Scientist: The target is a Rieske domain-containing protein from Sulfolobaceae, and the binder is a 67-residue minibinder.

Target sequence: MMKENILKLKKNEVPRNSMVEFYFPAQKPWERKPVLIINYKGNFFALEAFCSHNGLSLEDGFITDDGKIVCPWHGSVFDIKSGKVIDGPAKRDLKVYKIEDNGEELIIYD

Starting binder: GPLSPAARAELERRLRELDQALREAVEHYRRLFRSGGADEAARRRHEERMRPILTARRAIKRILAQQ

This is the structural model for those sequences.
Amino acid sequence: MMKENILKLKKNEVPRNSMVEFYFPAQKPWERKPVLIINYKGNFFALEAFCSHNGLSLEDGFITDDGKIVCPWHGSVFDIKSGKVIDGPAKRDLKVYKIEDNGEELIIYD
Amino acid sequence: GPLSPAARAELERRLRELDQALREAVEHYRRLFRSGGADEAARRRHEERMRPILTARRAIKRILAQQ
């Protein structure tokens, strides 16, 4: 019961080398928590969706060749695998969500 | 609707131009921030510059993703 915050996606909803914002299900729409799903070179990761600097969405940012994401607004840099802040103005690491690939779908746990 | 190959190529070219403009603007702001010059007015000017770039980029990406 306490794991009802599970998000299931098809892999093609996140194209290779892109990142897309989704929401964990919730009973009330305003309680749906956002999550950023990243397809980095065919590997999937799930991170906090809003930049820890100012709360603006990371979805429109960049994925670098060396496995970072760059916030499109002010250029904070985060490591995709660990969520750690690499360069500011952000100072706080992003939350990392557990994600599983069962061959047919991605399963993300809150 | 479906895009011709020529129309898709043009949108992809425009997306690359917007990506470059975005990267340059973000890098400029990061340098300003690190130098201590990113006051409220500078931040607002930067965000005003960014908004049309991000809006156009998102629109093009959505069109291309629907193909």
């Amino acid at each position: 019961m306490m794991k009802e915050n599970i998000l299931k996606l098809k892999k093609n909803e996140v194209p290779r080398n892109s990142m897309v914002e989704f929401y964990f299900p919730a009973q009330k729409p305003w309680e749906r928590k956002p999550v950023l799903i990243i397809n980095y070179k065919g590997n999937f990761f799930a991170l906090e969706a809003f930049c820890s600097h100012n709360g603006l969405s990371l979805e429109d940012g960049f994925i670098t060749d060396d496995g970072k994401i760059v916030c499109p607004w002010h250029g904070s840099v985060f490591d995709i695998k660990s969520g750690k802040v690499i360069d500011g103005p952000a100072k706080r690491d992003l939350k990392v969500y557990k994600i599983e690939d069962n061959g047919e779908e991605l399963i993300i746990y809150d | 609707g479906p895009l011709s190959p020529a129309a898709r190529a043009e949108l992809e070219r425009r997306l690359r131009e917007l990506d470059q403009a975005l990267r340059e603007a973000v890098e400029h702001y990061r340098r300003l921030f690190r130098s201590g010059g990113a006051d409220e007015a500078a931040r607002r000017r930067h965000e005003e510059r960014m908004r049309p770039i991000l809006t156009a980029r998102r629109a093009i990406k959505r069109i291309l993703a629907q193909q």

What is the site like?

Colleague: The target offers a largely hydrophobic patch of F62, P72, W73 and H74, plus acidic E59, D60 and D87. Binder helix 1 meets target F62, H74, G75, D87 and P89, while helix 2 meets target E59, D60, W73 and H74. All structures here are modelled, and every binding effect is predicted rather than measured.

Scientist: With the starting binder as our baseline, is binding better after R34Y/E47S, or not?

Colleague: It's predicted to be worse. On helix 1, tyrosine trades R34's salt bridge with target D87 for hydrogen bonds to D87 and the G88 backbone. On helix 2, serine keeps E47's hydrogen bond to target H74 but loses its packing against W73 and H74. Either loss could matter.

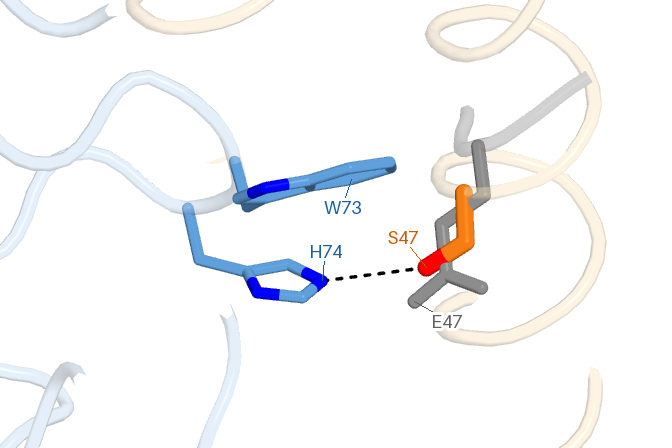
E47S beside target W73 and H74, with the old side chain gray, the new one orange and target residues blue. These views use one predicted model apiece and draw its polar contacts as dashes; the text goes by what most predictions agree on, which may be fewer bonds.

Scientist: Can you tell me whether L22N/V26N damages the interface?

Colleague: Yes, predicted binding suffers badly. In the baseline's helix 1, L22 rests against target F62, and V26 grazes the target stretch from C71 to G75. The mutant cannot be placed reliably, perhaps because polar asparagines suit this greasy patch poorly.

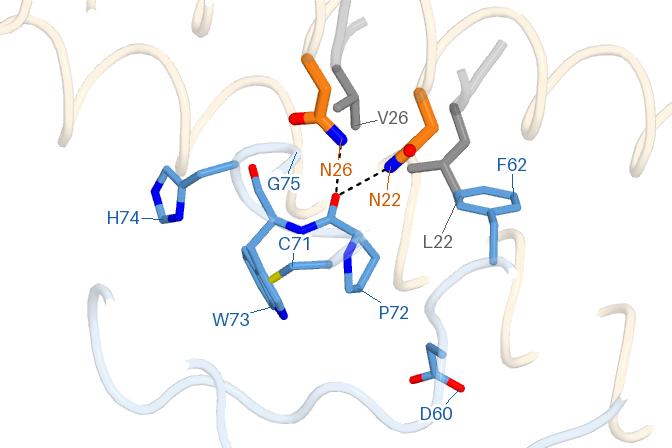
L22N/V26N near target F62, P72 and W73.

Scientist: Does R23E/R43Y reduce the binder's affinity?

Colleague: Yes, computed affinity falls sharply. Binder R23, on helix 1, lies against target F62, while R43, on helix 2, only brushes target H74. The mutant has no dependable bound arrangement. Reversing a charge near an acidic site may hurt, but the tyrosine could also contribute.

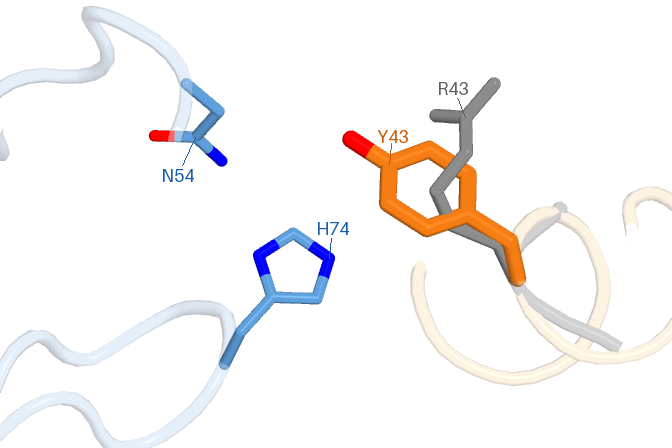
R43Y with target N54 and H74.

Scientist: Does F33Y improve binding, or is it a liability?

Colleague: Neither; it's predicted to be about neutral, so the baseline stays. This helix 1 ring sits against target P89, and as tyrosine it also reaches G88, apparently to little benefit.

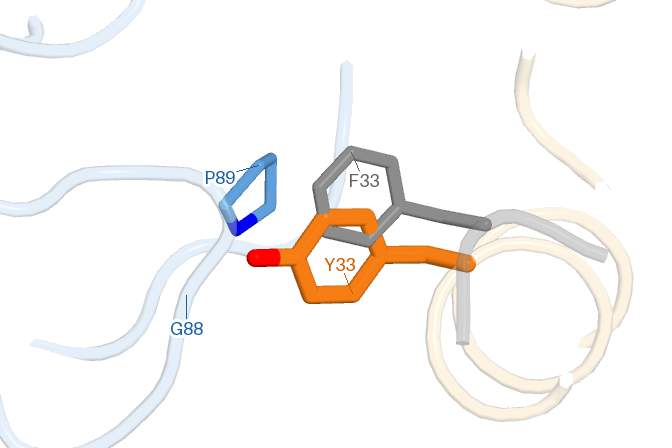
F33Y beside target G88 and P89.

Scientist: Is F33I/R43I a gain-of-affinity pair?

Colleague: No, expected affinity drops. The binder gives up its ring against target P89 and a positive charge near target H74. The mutant's placement is uncertain, so its contacts can't tell us why.

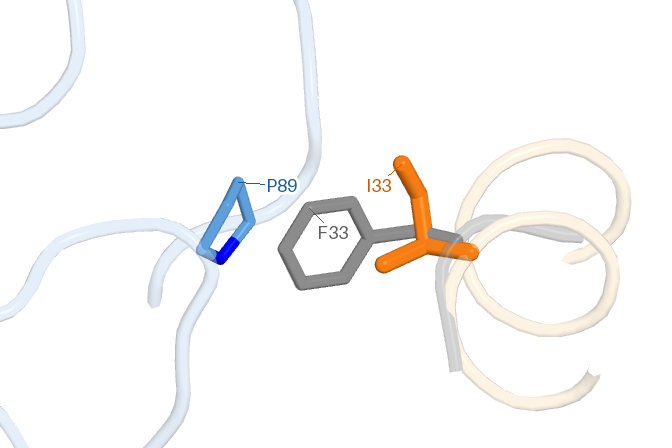
F33I, laid onto the baseline's pose, beside target P89.

Scientist: Is binding better after R30L/F33R?

Colleague: Better, yes, in the prediction, and this becomes the baseline. On helix 1, leucine keeps R30's packing against target G75 but loses the D87 salt bridge. At binder position 33, arginine exchanges ring packing on target P89 for a hydrogen bond to the H74 backbone.

Elsewhere, binder R23 and H46 gain hydrogen bonds to the backbones of target I63 and P72, respectively, and binder L54 meets target D60. Binder E47 stops packing against target H74, and binder R58 loses its bridge to target E59. The new backbone bonds may outweigh those losses.

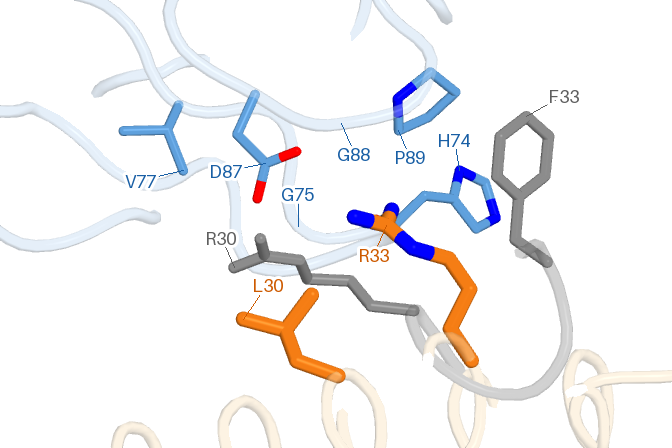
R30L/F33R near target H74, G75, D87 and P89.

Scientist: Would R23K/R58M damage the interface?

Colleague: Yes, modelled binding suffers greatly, with no trustworthy pose. Binder R23 packs against target F62 and bonds to the I63 backbone, which lysine may not reproduce. On helix 2, methionine cannot keep R58's salt bridge with target D60.

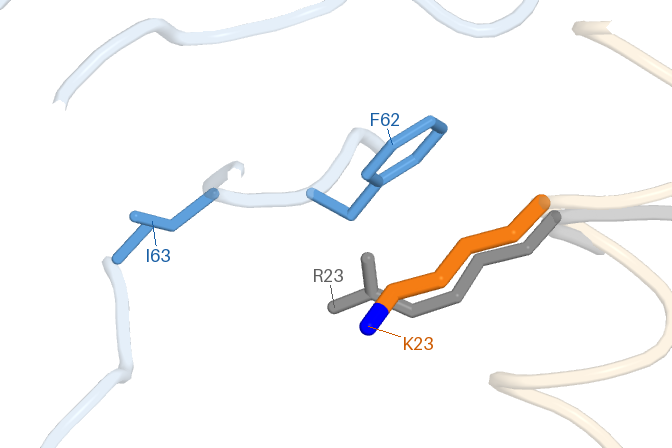
R23K beside target F62 and I63.

Scientist: Does L54V reduce affinity?

Colleague: No, it raises predicted affinity, and it joins the baseline. On helix 2, leucine touches target D60, P72 and W73, whereas valine keeps D60 and W73. Binder R33 gains a hydrogen bond to the target G75 backbone, and binder E47 loses its packing on target W73. The smaller side chain may let the helices settle better.

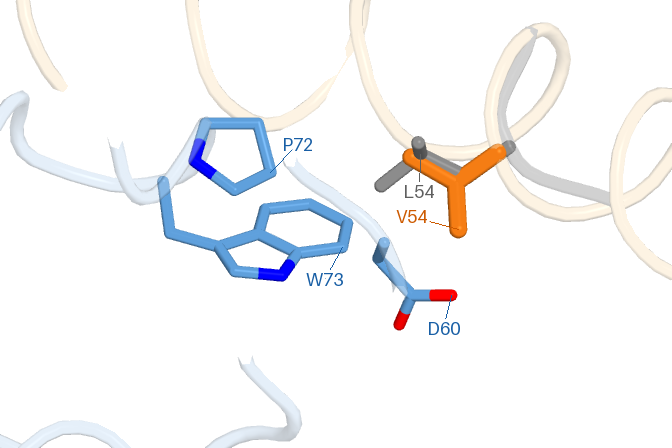
L54V with target D60, P72 and W73.

Scientist: Does L30R/R51H improve binding, or is it a liability?

Colleague: It improves computed binding and becomes the baseline. Restored R30 regains the salt bridge with target D87 and bonds to the G75 backbone, while binder R33 shifts a backbone bond from target G75 to G88. Position 51, on helix 2, only skims target W73 either way. The contacts point toward R30, though neither replacement is isolated.

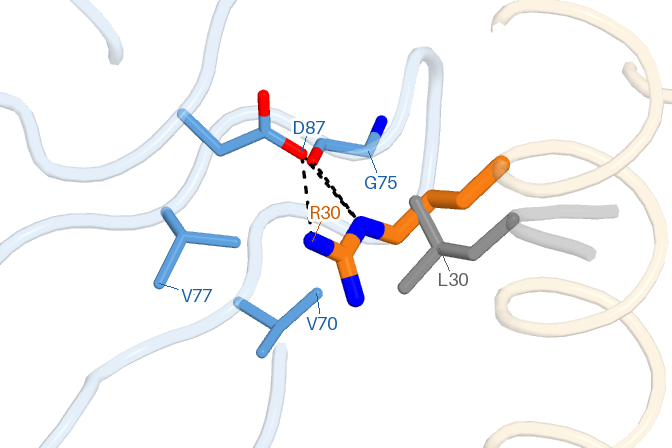
L30R near target G75, V77 and D87.

Scientist: Does R23L/E47H gain affinity?

Colleague: No, predicted affinity falls steeply. Binder L23 still touches target F62 but cannot bond to the I63 backbone. Binder H47 keeps the bond to target H74 and adds packing and a backbone bond at W73, and binder M50 reaches target P72. Losing R23's bond or charge may outweigh these additions, or histidine may fit poorly.

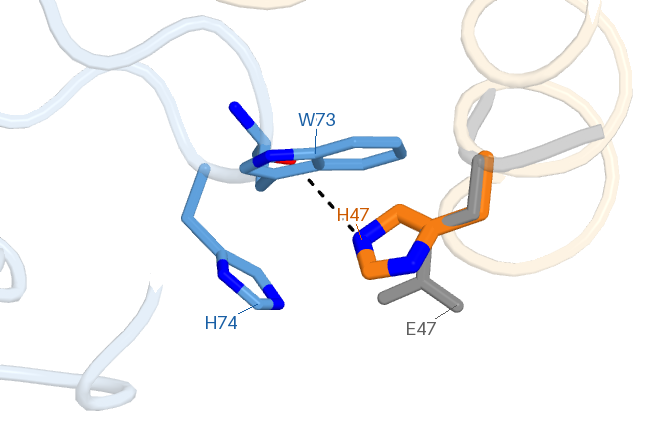
E47H beside target W73 and H74.

Scientist: Is binding better after R43T/M50I, or not?

Colleague: Better, as modelled, and both enter the baseline. On helix 2, threonine largely gives up R43's packing against target H74. Isoleucine covers target P72 as well as the W73 that methionine touches, and binder E47 regains packing on W73. A branched hydrophobe may fill this spot better, though the replacements act together.

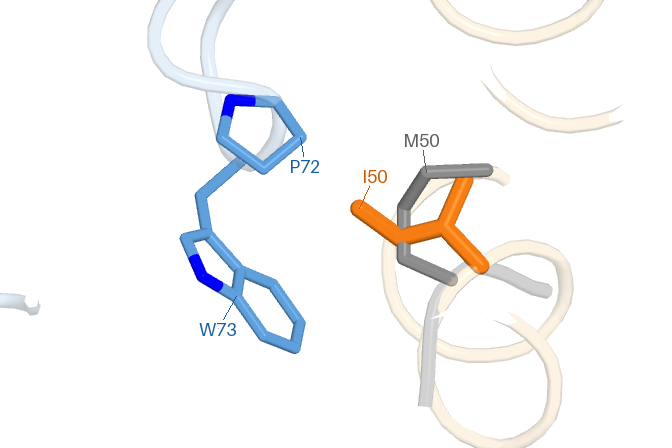
M50I with target P72 and W73.

Scientist: Can you say whether R57K damages the interface?

Colleague: Yes, binding is expected to suffer. Both side chains reach from helix 2 to hydrogen-bond with the backbones of target D60 and G61, so the contacts don't explain the drop.

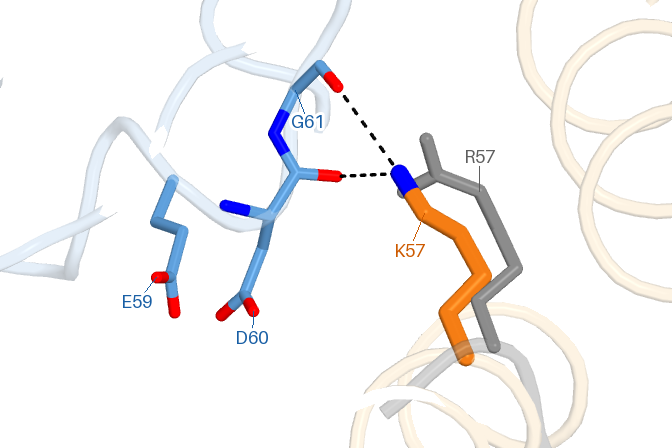
R57K near target E59, D60 and G61.

Scientist: Does Y29N/H46L reduce affinity?

Colleague: Yes, the predicted loss is large. On helix 1, asparagine swaps Y29's packing against target H74 for a bond to the W73 backbone. On helix 2, leucine loses H46's bonds to the target P72 and W73 backbones and finds no stable contact. Binder E47 shifts its packing from target W73 to H74, and binder V54 reaches target P72, apparently without compensating.

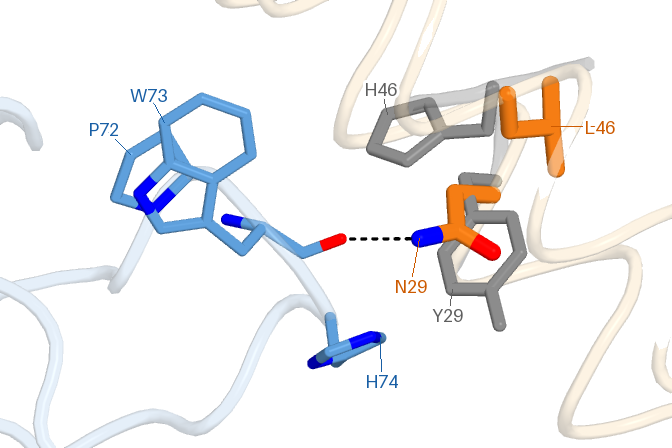
Y29N/H46L beside target P72, W73 and H74.

Scientist: Is L22F an improvement or a liability?

Colleague: A liability for computed binding. The ring keeps leucine's contacts with target F62 and P72 and adds D60 and G61, but its bulk may crowd the site.

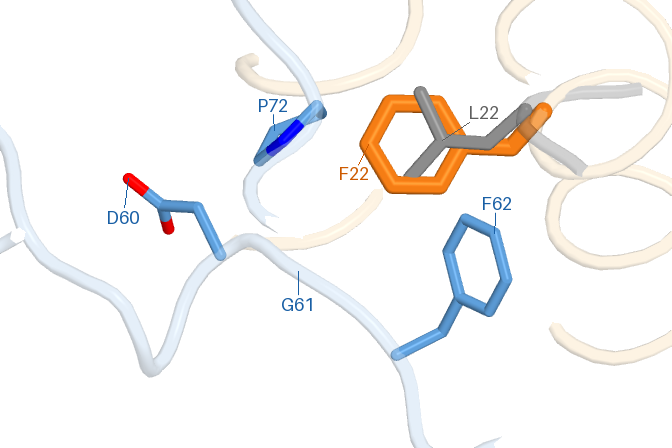
L22F with target D60, G61, F62 and P72.

Scientist: Is R30H/R33Y a gain-of-affinity pair?

Colleague: No, expected affinity is far lower. Binder H30 rests on target G75 and D87, and binder Y33 on target G88 and P89. The arginines' salt bridges to D87 and their backbone bonds disappear, which suggests packing alone is insufficient here.

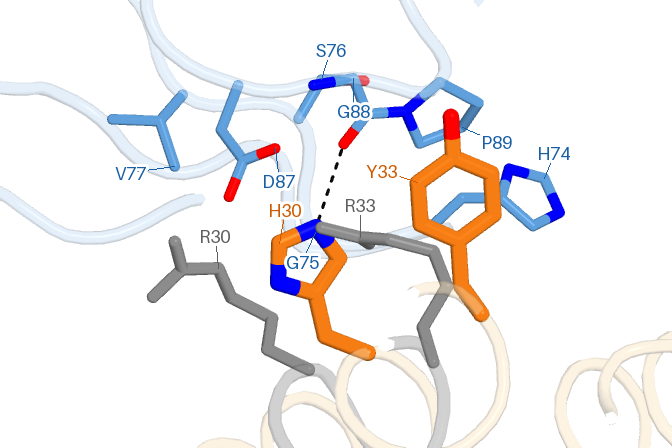
R30H/R33Y near target G75, D87, G88 and P89.

Scientist: Is binding better after L22K/R23A?

Colleague: No, it's predicted to be much worse. Binder K22 leaves target F62 and bonds to the D60 and G61 backbones, while binder R57 loses those same bonds, possibly through competition. Binder A23 scarcely reaches target F62 and loses the I63 bond, and binder E47 stops packing against target W73.

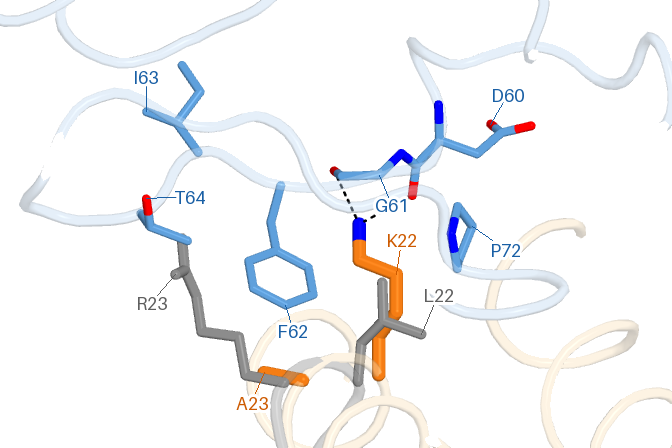
L22K/R23A near target D60, G61, F62, I63 and P72.

Scientist: Which design is best overall?

Colleague: The baseline carrying F33R/R43T/M50I/R51H/L54V, with R30 restored. Its predicted binding is far better than the start's, and its interface is modelled with confidence.

Final binder: GPLSPAARAELERRLRELDQALREAVEHYRRLRRSGGADEAATRRHEERIHPIVTARRAIKRILAQQ

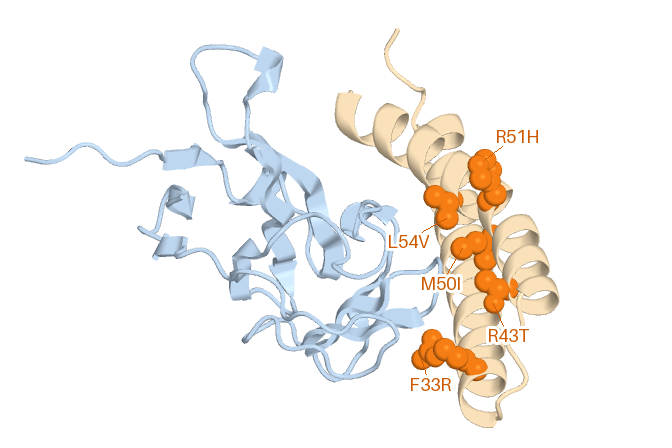
The final complex, with the target pale blue, the binder pale orange and side chains that differ from the start as orange spheres.

Scientist: What does this target want from a binder?

Colleague: The predictions favor a hydrophobic center, with binder L22, V26, I50 and V54 covering target F62, P72 and W73, and binder Y29 against target H74. Around it, they favor charged and hydrogen-bonding side chains: binder R30 and R33 at target D87, R23 at target F62 and I63, R57 and R58 at target D60, and H46 and E47 along the target's P72 to H74 loop. Much of this rests on paired replacements, so individual roles are inferred.

They disfavor polar or bulkier residues at binder position 22, lysine at 57, and rings in place of both arginines facing target D87. Every mutant that replaces binder R23 is predicted to bind far worse, and added contacts alone do not guarantee a gain.